Biochemist: The target is a protein annotated as polyketide cyclase/dehydrase and lipid transport, with this sequence: MLKISFERKINADIEKSFDIITNFENFQKLFPEFYPSILIKSVRDESSLVAEHLKLHDSEFIIMSKHFFSRPHTHEMRVVGGDIKGSSINEIFSSEDGKTTLKVIAELDVKSSRFSKNNSYKDSLNKLYDKMISEIEKS

The starting design is a 64-residue minibinder: LTPYIRDILKNAPPKYPDLKEQILKAAREAEEEMKKTGSEKEKRAIKRALYSKIFQLLLKFGVL

Co-folded model of the target and the binder:
Amino acid sequence: MLKISFERKINADIEKSFDIITNFENFQKLFPEFYPSILIKSVRDESSLVAEHLKLHDSEFIIMSKHFFSRPHTHEMRVVGGDIKGSSINEIFSSEDGKTTLKVIAELDVKSSRFSKNNSYKDSLNKLYDKMISEIEKS
Amino acid sequence: LTPYIRDILKNAPPKYPDLKEQILKAAREAEEEMKKTGSEKEKRAIKRALYSKIFQLLLKFGVL
């Protein structure tokens, strides 16, 4: 398991931040370099089943993921099928002075013994969240 | 190809015979296009297009 964690401050309220980061329907349009394809398969009250073509660095993953929500504070993604099965990303949102702190904890089942490739996955995931935050802050 | 797609190609059940053929055809076409270019940027774009097509095939055949 490759473990990646980081924290970001978002210059927006917690509900806006959560709603944009969890609005997967727009990810193909907004972030096509990371999500060339994404499709919500089913929606339940506090979870969704999603088919994703996810690209991190130069690696392509075709996955089925289950997403769990506790709005506006937590979003968990678990890869339940396809590539990197067993991987997870946890997003934890908190409100500070009317702004948002987002903590991201990812565990990726990627097979790499090379230090430089692990850094490339870390950098790519950080870049994805930087782009999502930029989208939140500009609207 | 990723480990997941390789497993599908190796272990596809009989009810998906056309899926394997279409994935292999798409992969052969992408390989031929990659041979025509020395550009790493173009090769990455061809690879992404291949995986987008495979994604759609998996949805069409109900694997995803």
């Amino acid at each position: 398991m490759l473990k990646i964690s980081f924290e970001r401050k978002i210059n927006a309220d917690i509900e806006k931040s959560f709603d944009i980061i969890t609005n997967f329907e727009n990810f193909q349009k907004l972030f096509p370099e990371f999500y060339p394809s994404i499709l919500i398969k089913s929606v339940r009250d506090e979870s969704s089943l999603v088919a994703e073509h996810l690209k991190l660095h130069d690696s392509e993953f075709i996955i089925m993921s289950k997403h769990f929500f506790s709005r506006p504070h937590t979003h968990e993604m678990r890869v339940v099928g396809g590539d990197i099965k067993g991987s997870s990303i946890n997003e934890i949102f908190s409100s500070e002075d009317g702004k948002t702190t987002l903590k991201v904890i990812a565990e990726l089942d990627v097979k790499s013994s090379r230090f430089s490739k692990n850094n490339s996955y870390k950098d790519s995931l950080n870049k994805l969240y930087d782009k999502m935050i930029s989208e939140i802050e500009k609207s | 190809l990723t480990p997941y797609i390789r497993d599908i190609l190796k272990n596809a059940p009989p009810k998906y015979p056309d899926l394997k053929e279409q994935i292999l055809k798409a992969a052969r076409e992408a390989e031929e296009e990659m041979k025509k270019t020395g550009s790493e940027k173009e090769k990455r774009a061809i690879k992404r297009a291949l995986y987008s097509k495979i994604f759609q095939l998996l949805l069409k055949f109900g694997v995803l």

Where do they meet?

Structural biologist: The site spans target strand residues S37 to L39, K41, A51 to H53, K55, E60 and I62 to M64, plus loop residues P36, D58, G82 and D83. The binder covers it with helix 3 and residues near both chain ends. All structures and outcomes here are computed predictions rather than measurements.

Biochemist: The first step combines F55R and L58F. Does this variant hold onto the target as well as before?

Structural biologist: No, it is predicted to hold on far less well. In binder helix 3, F55 lies against target S37, A51, E52, H53 and I62, and L58 also meets target I62. The variant cannot be placed reliably. Burying a charge may be costly, but this step cannot separate the two mutations.

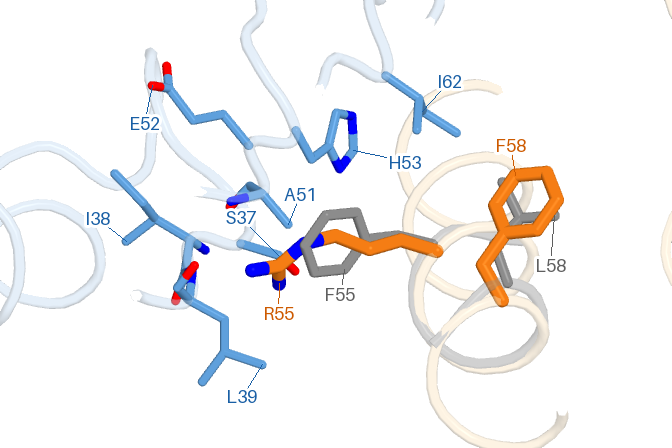
F55R and L58F are laid onto the parent's pose near target A51, H53 and I62, with old side chains gray, new ones orange and target residues blue. Only one of the repeated predictions is pictured each time, with dashes for its possible hydrogen bonds; some don't hold up in repeat predictions, and the text doesn't count them.

Biochemist: If we introduce F55S, should we expect the binder to improve?

Structural biologist: No, expect a large decline. No dependable binding arrangement emerges. Serine is small and polar, so it probably leaves bare the strand surface that the phenyl ring covers.

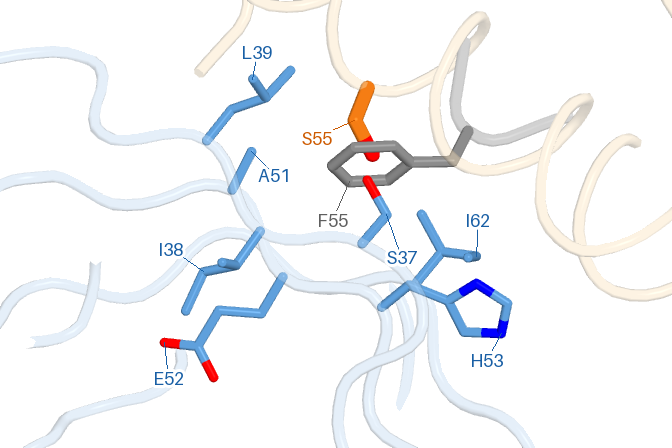
F55S is shown with target S37, A51, H53 and I62.

Biochemist: Hypothetically, would Y4N with L59M make binding worse or better?

Structural biologist: Worse, by prediction. Y4, in binder helix 1, rests on target I62, G82 and D83, with a backbone hydrogen bond to D83. L59, in helix 3, touches target L39. The variant's placement is uncertain, and either mutation could be responsible.

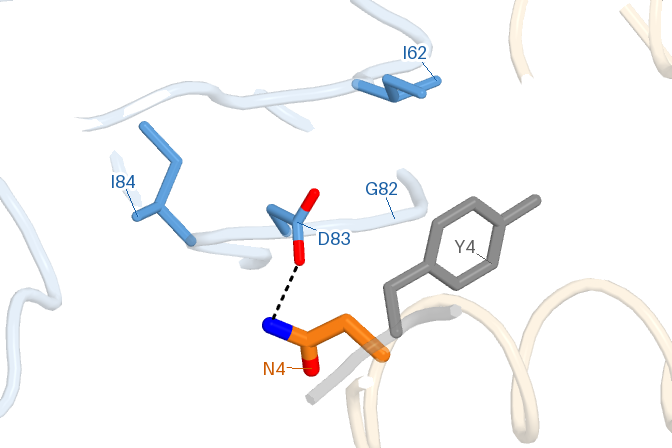
Y4N is shown with target I62, G82, D83 and I84.

Biochemist: Does the L58R variant hold on as well as the parent sequence?

Structural biologist: No, its predicted hold is far weaker, with no clear position on the target. Leucine gives target I62 a nonpolar partner, and a long, charged arginine presumably suits that surface poorly.

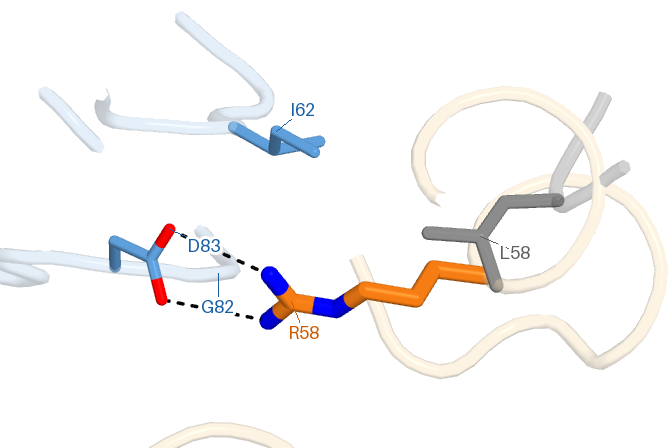
L58R appears beside target I62, G82 and D83.

Biochemist: Should we expect an improvement from T2P?

Structural biologist: No, expect a decline. T2, in the binder's opening loop, touches target D83 and hydrogen-bonds to it. Proline has neither a hydroxyl nor a backbone NH to donate, which may explain the loss, though the new contacts are too uncertain to read.

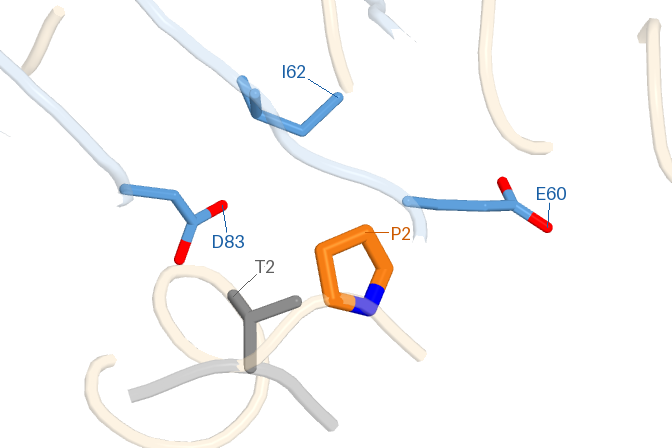
T2P appears with target E60, I62 and D83.

Biochemist: Would F55R alone make binding worse or better?

Structural biologist: Far worse, as modelled, and again without a trustworthy placement. This mutation is therefore damaging even without L58F, probably because arginine cannot replace the ring's broad nonpolar contact with the target strands.

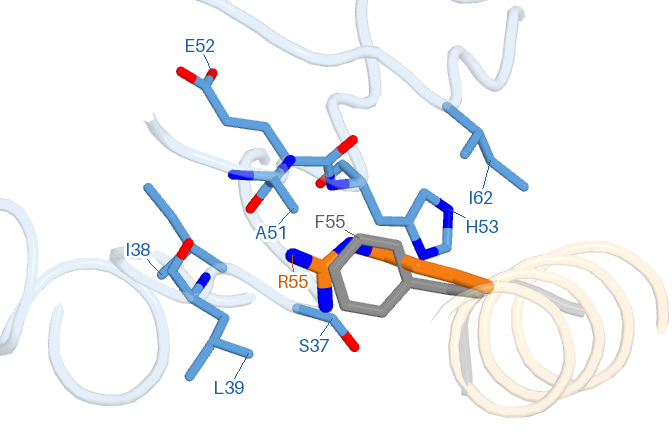
F55R is laid onto the parent's pose near target S37, A51, H53 and I62.

Biochemist: Does the S52Q variant still hold on as well?

Structural biologist: Yes, about as well in the prediction. S52, in binder helix 3, hydrogen-bonds to target H53. The longer glutamine instead reaches target P36, touching it and bonding to its backbone. One polar contact seems to compensate for the other, and the parent sequence stays unchanged.

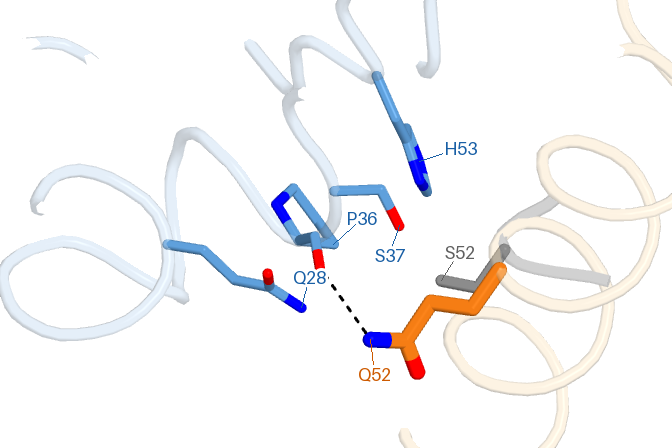
S52Q is shown with target P36, S37 and H53.

Biochemist: If we introduce R48T, should the binder improve?

Structural biologist: Yes, a large improvement is expected. R48, in binder helix 3, only leans on target P36. Threonine keeps that contact and adds hydrogen bonds to target K55 and E60. Its hydroxyl can both donate and accept, which plausibly suits these oppositely charged residues, and removing a positive charge near target K55 may help too. R48T joins the parent sequence.

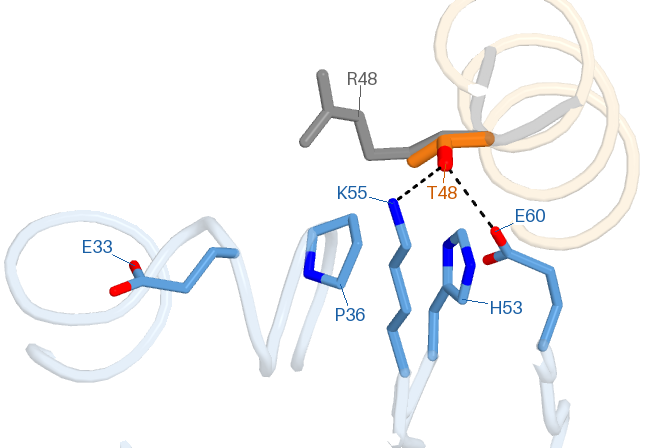
R48T is shown with target P36, K55 and E60.

Biochemist: Would F61Y make this new parent worse or better at binding?

Structural biologist: Neither, by prediction. Binder position 61 is in helix 3, and neither ring makes lasting contact with the target, so the added hydroxyl apparently has little to contribute. F61 stays.

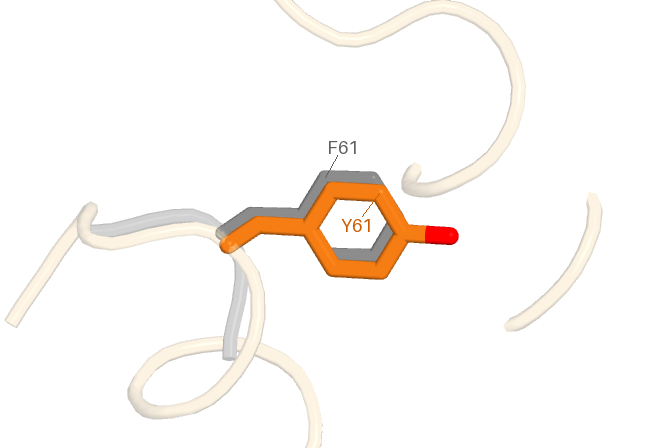
F61Y is shown with no target residue close enough to draw.

Biochemist: Does the Y51M variant hold on as well as before?

Structural biologist: Yes, its computed hold is about the same. At this helix 3 position, methionine covers target H53, E60 and I62 as tyrosine does, suggesting that the ring is dispensable. Binder I5 and L58 gain contact with target I62, while binder K47 loses target D58 and E60. Those shifts may cancel, and Y51 stays.

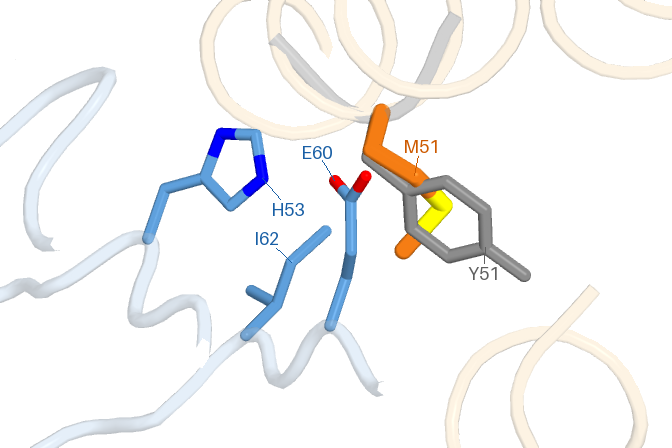
Y51M appears with target H53, E60 and I62.

Biochemist: Should we expect L58A with L64P to improve the binder?

Structural biologist: No, expect a steep decline. In this parent, binder L58 only grazes target I62. The binder's terminal L64 nestles against target A51, I62 and M64 and makes a backbone hydrogen bond to target K41. The variant has no reliable placement. Alanine shortens one nonpolar side chain and proline constrains the tail, so either could contribute.

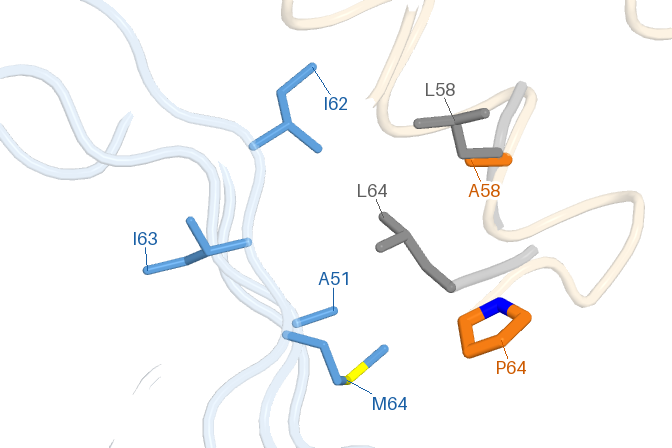
L64P and L58A are shown with target A51, I62, I63 and M64.

Biochemist: Would T2Y with F55M make binding worse or better?

Structural biologist: Far worse, in the prediction. Binder Y2 touches target F61 and D83 but lacks threonine's hydrogen bond, while M55 reaches the same target residues as phenylalanine. Binder Y4 loses target I62, and K47 loses target D58 and E60. New contacts from binder S52, L59 and L64 apparently fail to compensate, but neither mutation can be blamed alone.

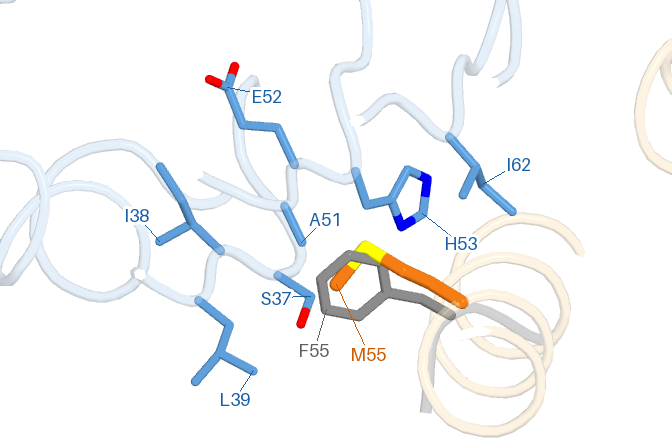
F55M is shown with target S37, A51, H53 and I62.

Biochemist: Does the P17D variant still hold on as well?

Structural biologist: Yes, and it is predicted to hold on better. Neither residue at this helix 2 position makes sustained contact with the target, though binder L58 now settles against target I62. The effect may be indirect, as the contacts do not really explain it. P17D is carried forward with R48T.

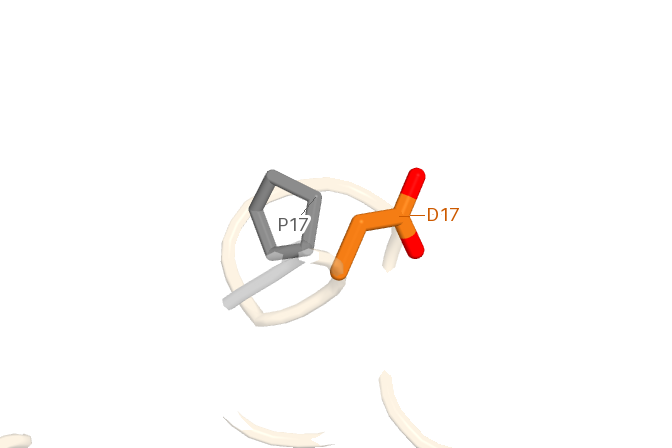
P17D is shown with no target residue near enough to draw.

Biochemist: If we introduce Y4K, should we expect improvement?

Structural biologist: No, expect a large decline. Lysine still touches target G82 and D83, but loses both the contact with target I62 and the backbone hydrogen bond to D83. Despite the opposite charges, no salt bridge appears. The start of helix 1 may be seated less well.

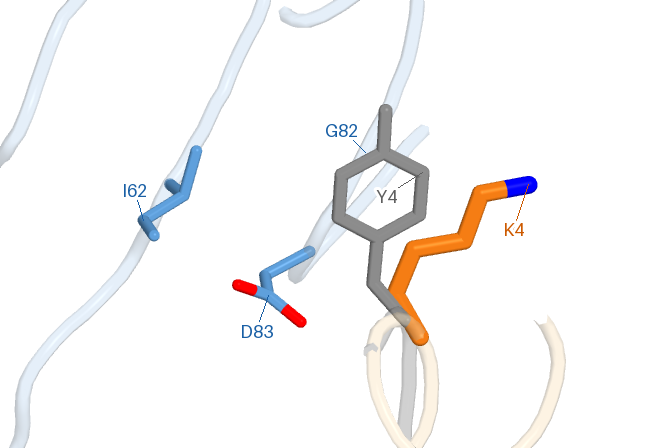
Y4K appears with target I62, G82 and D83.

Biochemist: Hypothetically, would Y51R with L59V make binding worse or better?

Structural biologist: Worse, as computed. Binder R51 forms a salt bridge with target E60 but gives up target H53 and I62, while V59 retains target L39. Among other shifts, binder K47 loses its contacts and T48 loses its bond to target K55. The salt bridge may be a poor trade, although this step does not isolate Y51R.

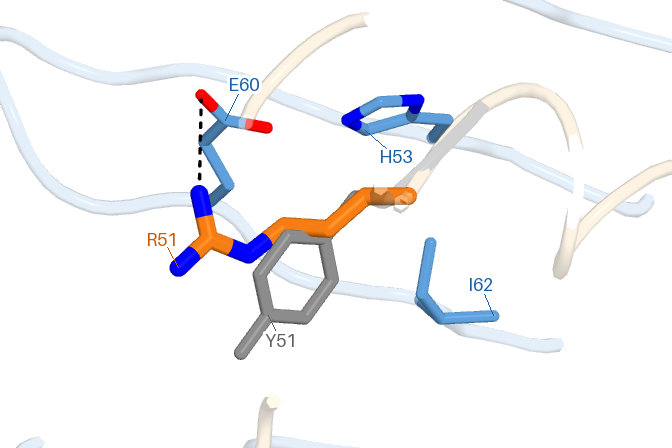
Y51R is shown with target H53, E60 and I62.

Biochemist: Does the L64T variant hold on as well as before?

Structural biologist: No, it is expected to hold on less well. Threonine keeps the backbone bond to target K41 and touches target A51 and M64, but no longer reaches I62. That nonpolar patch probably prefers the larger, greasier leucine.

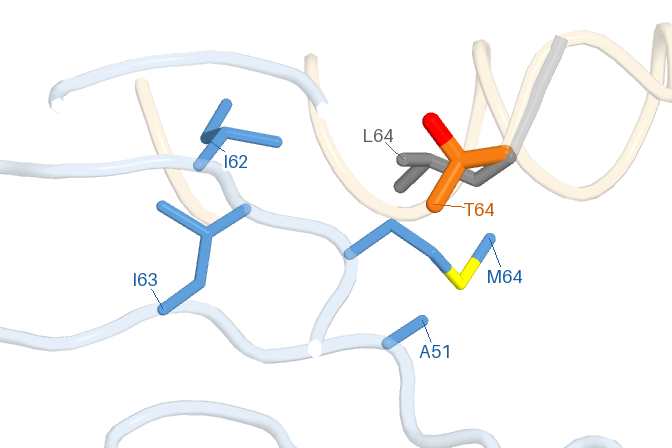
L64T appears with target A51, I62 and M64.

Biochemist: Should we expect T2S with M34K to improve the binder?

Structural biologist: Yes, improvement is expected. Serine keeps the hydrogen bond to target D83 without threonine's packing, and binder T48 gains packing against target E60. Position 34, in binder helix 2, has no persistent target contact either way, though lysine may suit solvent better. The contacts do not reveal which mutation helps, and both enter the parent sequence.

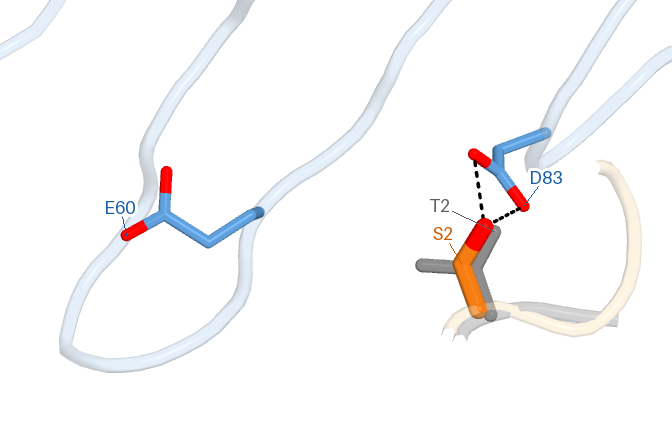
T2S is shown with target E60 and D83.

Biochemist: Would F55V make binding worse or better?

Structural biologist: Far worse, by prediction. Valine retains only target I62 from the surface that phenylalanine covers. Binder K47 gains a salt bridge to target E60 and L59 reaches target K41, but the hydrogen bonds to target D58 and K55 disappear, and binder Y4 leaves target I62. Being nonpolar seems insufficient here without the ring's reach.

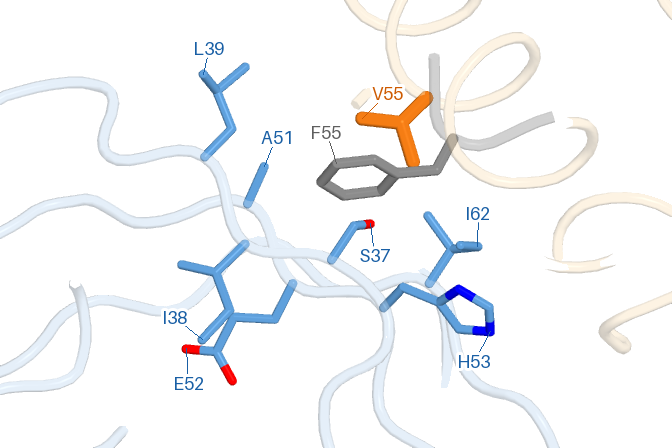
F55V is shown with target S37, A51, H53 and I62.

Biochemist: Does the Y4A variant still hold on as well?

Structural biologist: Yes, about as well, as modelled. Alanine keeps target G82 and D83, including the backbone hydrogen bond, although binder positions 4, 54 and 58 lose target I62. Since lysine loses that bond and fares much worse, backbone placement may matter more than the ring. Y4 stays.

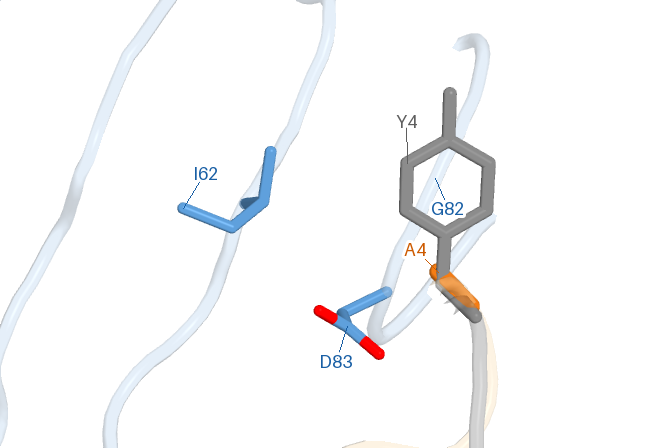
Y4A appears with target I62, G82 and D83.

Biochemist: Which design is best overall?

Structural biologist: The one carrying T2S, P17D, M34K and R48T. It is predicted to bind far better than the start, with a confidently modelled interface. Its sequence is: LSPYIRDILKNAPPKYDDLKEQILKAAREAEEEKKKTGSEKEKRAIKTALYSKIFQLLLKFGVL

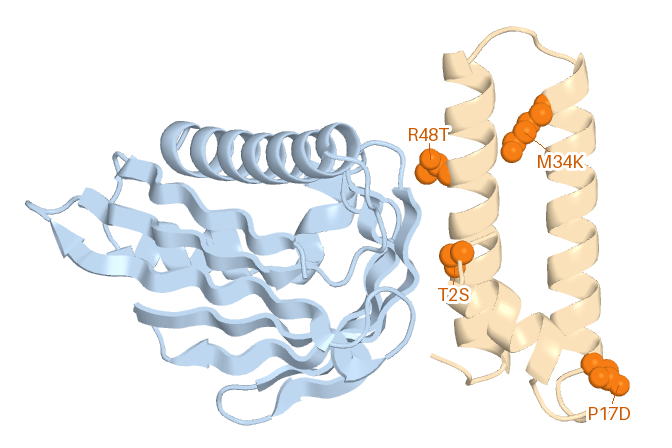
The whole final complex shows the target in pale blue and the binder in pale orange, with side chains that differ from the start as orange spheres.

Biochemist: So what does this target want from a binder?

Structural biologist: The predictions favor nonpolar coverage around target I62, bordered by hydrogen bonds. Binder F55 is central, and phenylalanine is preferred to serine, valine or arginine. Leucines suit binder positions 58 and 64, with I54 and L59 adding packing, while position 51 accepts tyrosine or methionine.

Around that core, they favor threonine at binder position 48 to bond with target K55 and E60, and a small hydroxyl side chain at position 2 for target D83. Binder position 4 can be tyrosine or alanine, both of which keep the backbone bond to target D83, and position 52 can be serine or glutamine. Away from the interface, they favor binder D17, and K34 as paired with S2.

They argue against arginine at binder positions 48, 55 and 58, lysine at 4, proline at 2 and threonine at 64, and they suggest caution about trading broad packing for a salt bridge.